Client: The target is a MarR family DNA-binding transcriptional regulator from Actinomycetes: MDSELADLVHRVGRRLKHGYAAGFAPLGLSPGQARALGAIARAGEPLRMVQLADALRIAPRSVTSVIDSLEEAGFVRRDVDPANRRSTLVSLTREGQDAVTEVAEIRRDVATHTFGVLTEEQQGRLADLLRAVDAD

The starting minibinder is: EFEGLTFPESVDKFEDFMDDAFAREFRKAQKAGDAEQIRKLEELLEQMTDPVLERMFLEYLEFMARGRSIEDYLAYAVARVP

Consultant: Every structure and effect on binding here comes from computation, not experiment.

Client: The first mutant changes binder glutamate 15 to asparagine, arginine 27 to leucine and leucine 45 to aspartate. The originals touch target Arg14 and Lys17, Gly28 and Ala73, and Ala22, respectively. True or false: predicted binding weakens.

Consultant: True, greatly. No reliable pose emerges, and the three effects cannot be separated.

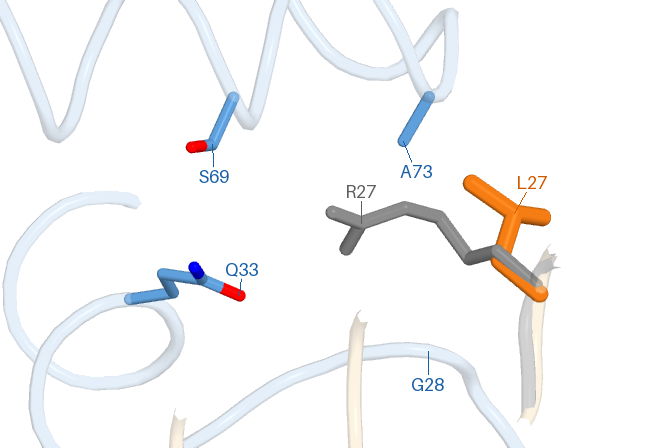
Arginine 27 to leucine, overlaid on the earlier pose near target Gly28 and Ala73, with the old side chain gray, the new orange and target residues blue. Only one of the repeated predictions is pictured each time, with dashes for its possible hydrogen bonds; the text follows the consensus of the predictions, so the two can differ.

Client: Binder Asp19 touches target Ser30 and Pro31, Asp20 hydrogen-bonds to that serine, and Ala23 meets target Gly28 and Leu29. Briefly: aspartate 19 to serine, aspartate 20 to glutamate, alanine 23 to arginine, and binding?

Consultant: They severely impair predicted binding, leaving the pose uncertain. Arginine may be too bulky here, though any of the three could be responsible.

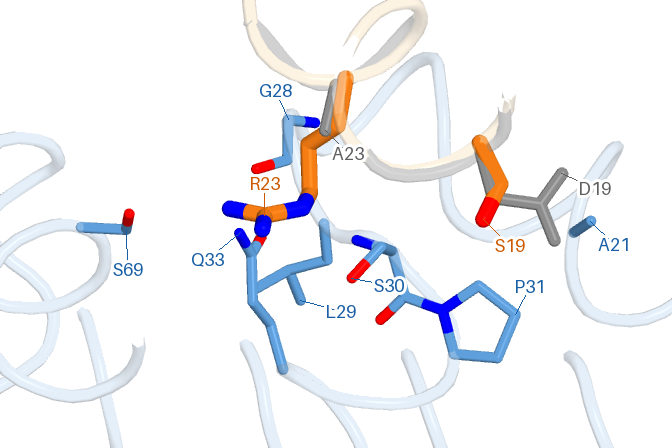
Alanine 23 to arginine and aspartate 19 to serine, overlaid on the earlier pose near target Gly28 through Pro31.

Client: Would arginine 27 to leucine alone be a gain or a loss? The arginine hydrogen-bonds to target Gly28's backbone.

Consultant: A predicted loss, with no dependable pose. Leucine's side chain cannot donate that bond, which may be why.

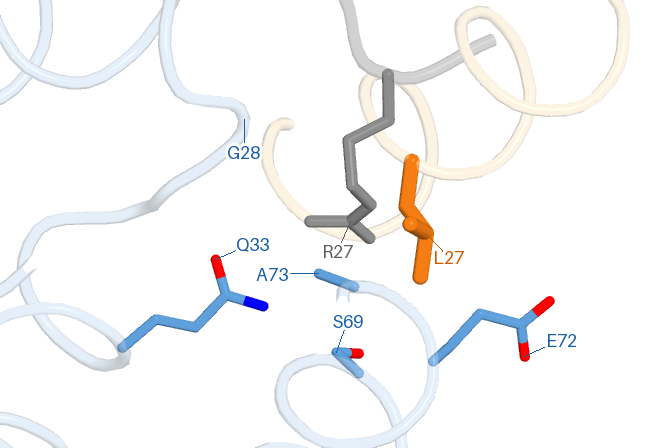
Arginine 27 to leucine near target Gly28 and Ala73.

Client: Binder Phe26 rests against target Ala25 and Pro26. Should phenylalanine 26 to alanine be avoided?

Consultant: Yes, predicted binding drops sharply. The binder's placement becomes unclear; a methyl group is probably too short to cover this nonpolar patch.

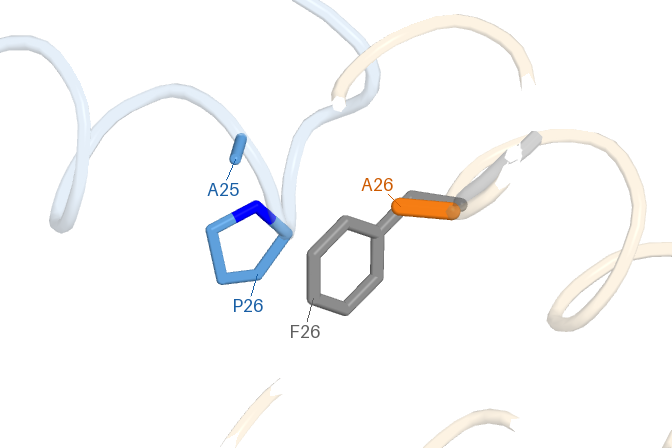
Phenylalanine 26 to alanine, overlaid on the earlier pose near target Ala25 and Pro26.

Client: Does aspartate 19 to leucine, beside target Ser30 and Pro31, undermine what the starting design does well?

Consultant: No, it builds on it, with a large predicted gain, and becomes the best design so far. Leucine nestles against target Lys17, His18, Ala21 and Pro31, probably burying nonpolar surface where a charge is costly. Binder Asp12 and Glu15 gain hydrogen bonds to target His10 and His18, while binder Arg27 loses its bond to the target backbone.

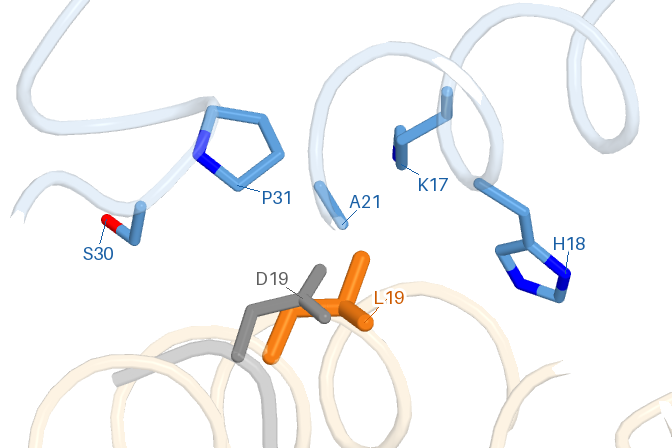
Aspartate 19 to leucine near target Lys17, His18, Ala21 and Pro31.

Client: With Leu19 kept, what does phenylalanine 26 to methionine, against target Ala25 and Pro26, do to affinity?

Consultant: It reduces predicted affinity. Methionine touches only target Ala25, suggesting that the ring's broader coverage matters in this design.

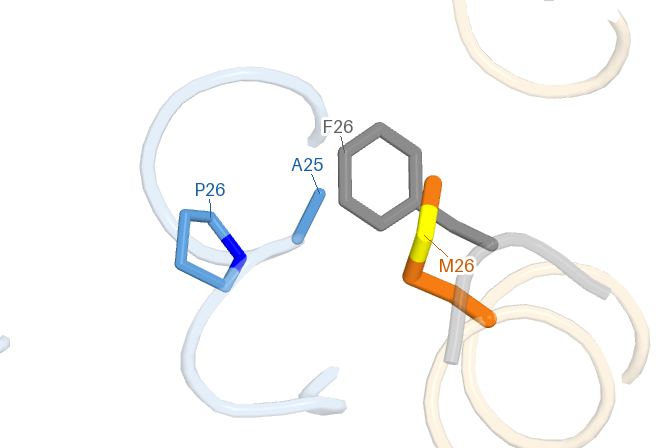
Phenylalanine 26 to methionine near target Ala25 and Pro26.

Client: Next come leucine 19 to valine, in the patch around target Ala21, plus aspartate 50 to proline and leucine 53 to glutamine, both replacing partners of target Arg14. True or false: this binds less well than the best design so far.

Consultant: True, far less well in the prediction, and without a trustworthy pose. Valine's shorter reach or losing binder Asp50's salt bridge could contribute.

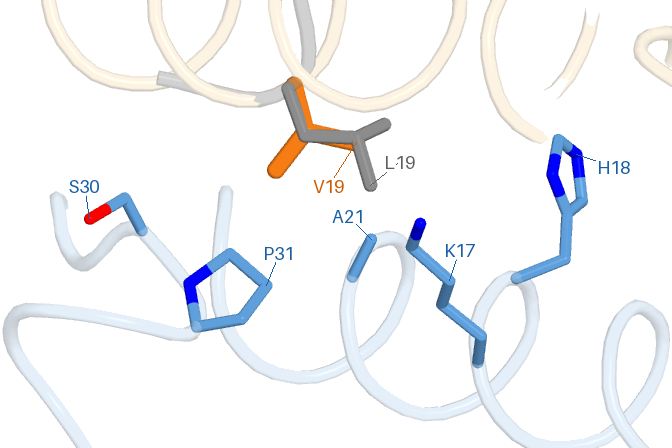
Leucine 19 to valine near target Lys17, His18 and Ala21.

Client: Binder Asp12 bonds with target His10 and Arg14, while binder Phe26 covers target Ala25 and Pro26, and Gln30 grazes that proline. Briefly: aspartate 12 to serine, phenylalanine 26 to methionine, glutamine 30 to isoleucine, and binding?

Consultant: They impair computed binding. Isoleucine meets target Pro26 and methionine keeps Ala25, but serine makes neither of aspartate's bonds. That loss may compound the cost of methionine.

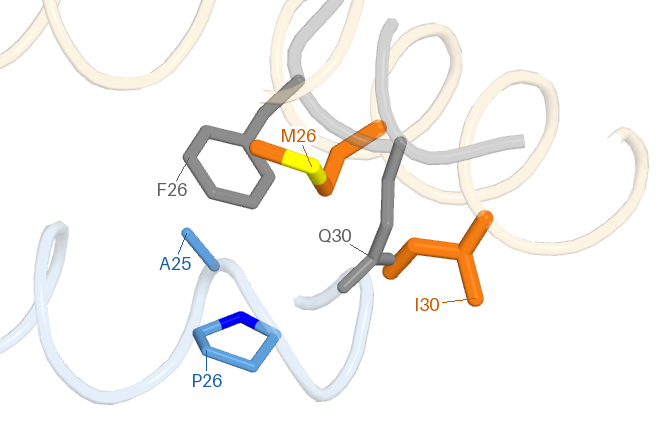
Phenylalanine 26 to methionine and glutamine 30 to isoleucine near target Ala25 and Pro26.

Client: Would phenylalanine 22 to tryptophan, arginine 24 to methionine and arginine 27 to glycine be a gain or a loss? Binder Phe22 touches target Ala25, Arg24 lacks a steady partner, and Arg27 skims target Leu27 and Gly28.

Consultant: A predicted gain, so all three carry forward. Tryptophan meets target Ala22 and methionine reaches target Ser30. Binder Asp20's hydrogen bond moves from target Ser30 to the Gly32 backbone. The helix may sit more snugly, but no single mutation can take the credit.

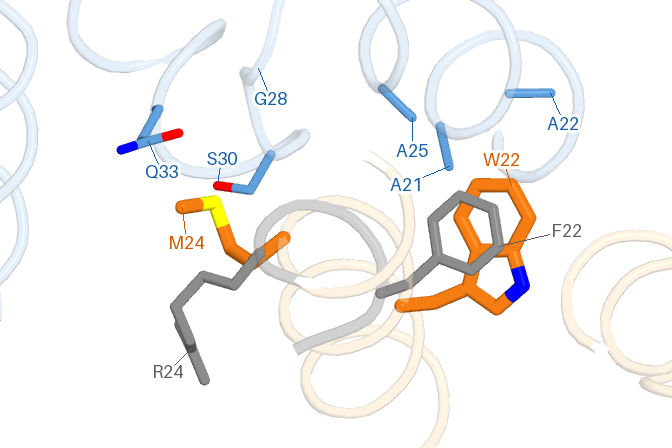
Phenylalanine 22 to tryptophan and arginine 24 to methionine near target Ala22, Ala25 and Ser30.

Client: Binder Glu1 has no lasting target contact. Should glutamate 1 to glycine be avoided?

Consultant: Not necessarily; it is predicted to be about neutral. Glycine also finds no steady partner, which probably explains this. Glu1 stays.

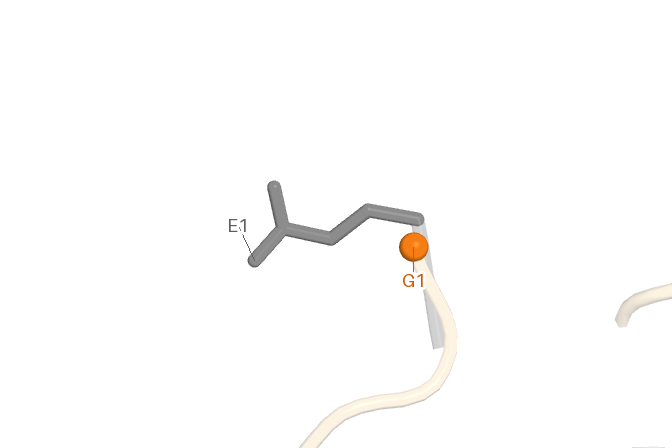
Glutamate 1 to glycine, with no target residue close enough to draw.

Client: Binder Asp20 bonds to target Gly32, Met24 touches target Ser30, and Leu45 now touches target His18. Do aspartate 20 to phenylalanine, methionine 24 to asparagine and leucine 45 to threonine undermine the best design so far?

Consultant: Yes, modelled binding falls steeply, and no convincing pose remains. Losing a hydrogen bond and two nonpolar side chains together is a plausible cause.

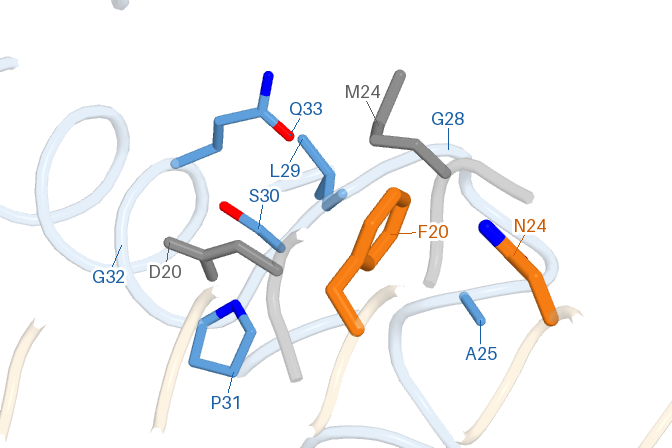
Aspartate 20 to phenylalanine and methionine 24 to asparagine near target Ser30 and Gly32.

Client: Binder Gly27 just brushes target Ala25. What does glycine 27 to valine do to affinity?

Consultant: It reduces expected affinity. Valine reaches target Gly28, but binder Ala23 and Gln30 lose their packing against target Ala25 and Pro26. The branched side chain may prop the helix away.

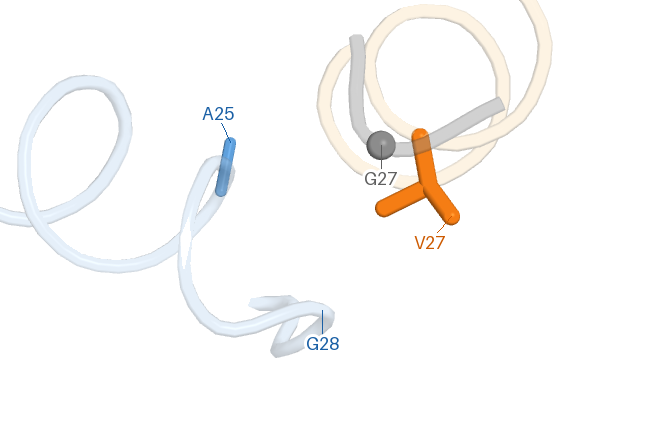
Glycine 27 to valine near target Ala25 and Gly28.

Client: Binder Phe26 still covers target Ala25 and Pro26. True or false: phenylalanine 26 to methionine, now alongside Trp22, Met24 and Gly27, weakens binding.

Consultant: False; it is predicted to bind better now, and methionine is kept. It again touches only target Ala25, but binder Trp22 and Ala23 gain target Ala21, and binder Met24 gains target Leu29. A flexible side chain may let these neighbors settle, a benefit the earlier design apparently lacks.

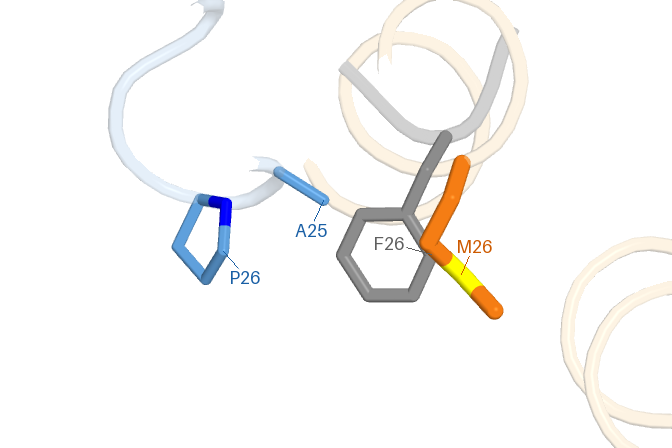
Phenylalanine 26 to methionine beside target Ala25 and Pro26.

Client: Briefly: alanine 23 to phenylalanine, glutamine 30 to leucine, leucine 45 to glutamine, and binding? The alanine sits against target Ala21, Gln30 grazes target Ala25 and Pro26, and Leu45 meets target His18.

Consultant: They greatly impair predicted binding, leaving the pose unresolved. Crowding at position 23 is plausible, but untested alone.

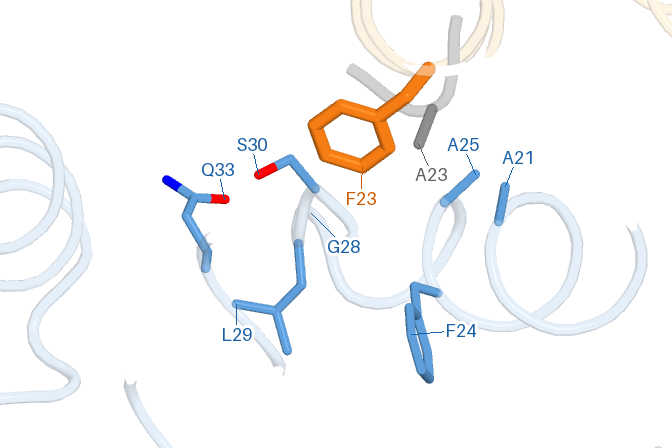
Alanine 23 to phenylalanine near target Ala21, Ala25 and Leu29.

Client: Would aspartate 20 to serine be a gain or a loss? The aspartate touches target Ser30 and bonds to the Gly32 backbone.

Consultant: A computed loss. Serine only skims target Ser30 and Pro31, probably lacking the reach and charge to hold that backbone.

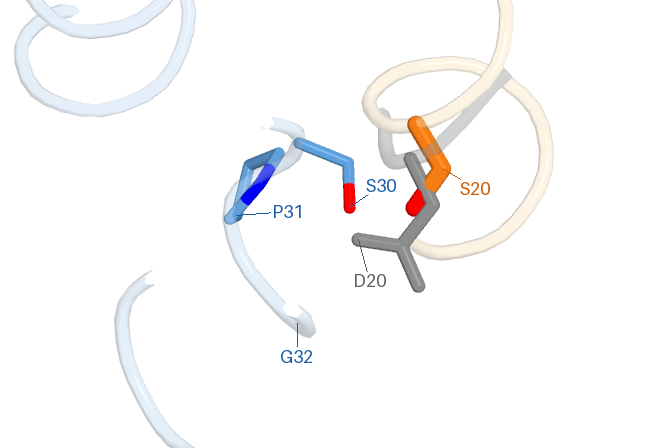
Aspartate 20 to serine near target Ser30, Pro31 and Gly32.

Client: Binder Glu15 bonds with target Arg14 and His18, Leu19 lies against target Lys17, His18 and Ala21, and Met48 brushes target Arg14 and His18. Should combining glutamate 15 to methionine, leucine 19 to lysine and methionine 48 to glutamine be avoided?

Consultant: Yes, predicted binding drops heavily, with no credible pose. Removing an acid and adding a base probably suits this positively charged surface poorly.

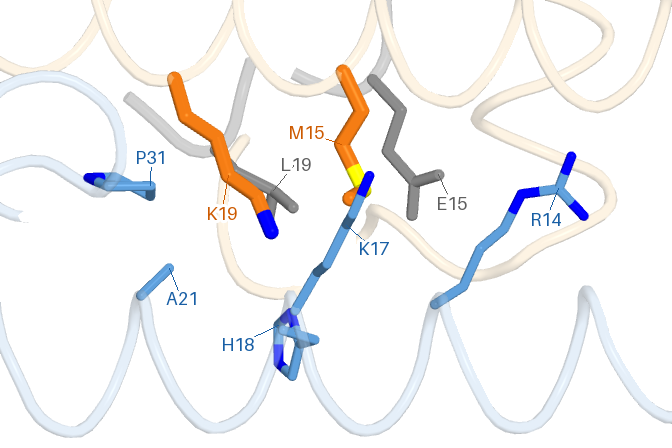
Leucine 19 to lysine and glutamate 15 to methionine near target Arg14, Lys17 and His18.

Client: Which design is best overall?

Consultant: The one with Leu19, Trp22, Met24, Met26 and Gly27. Its modelled interface is confident, and its predicted binding far exceeds the starting design's: EFEGLTFPESVDKFEDFMLDAWAMEMGKAQKAGDAEQIRKLEELLEQMTDPVLERMFLEYLEFMARGRSIEDYLAYAVARVP

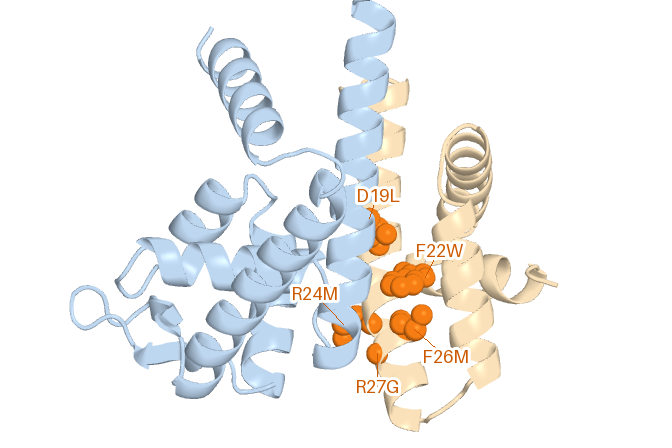
The final complex, with the target pale blue, the binder pale orange and side chains differing from the start as orange spheres.

Client: What does this target want from a binder?

Consultant: The predictions favor one main helix combining acids with a nonpolar face. Binder Asp12 and Glu15, helped by Asp50 from a loop, pair with target Arg14, and binder Asp16 pairs with target Lys17. Binder Asp20 holds the target's Gly32 backbone.

Leucine at binder position 19 gives the clearest single predicted gain. Around it, binder Trp22, Ala23 and Met26 cover target Ala21, Ala22 and Ala25, Met24 lies along the target's Gly28 to Ser30 loop, and Leu45 meets target His18. Position 26 favors a sizable nonpolar side chain, phenylalanine or methionine depending on its neighbors.

The predictions argue against charge at binder position 19, serine at 20, alanine at 26, and valine or leucine at 27. Bulk at 23 also looks risky, though that evidence comes only from combined mutations.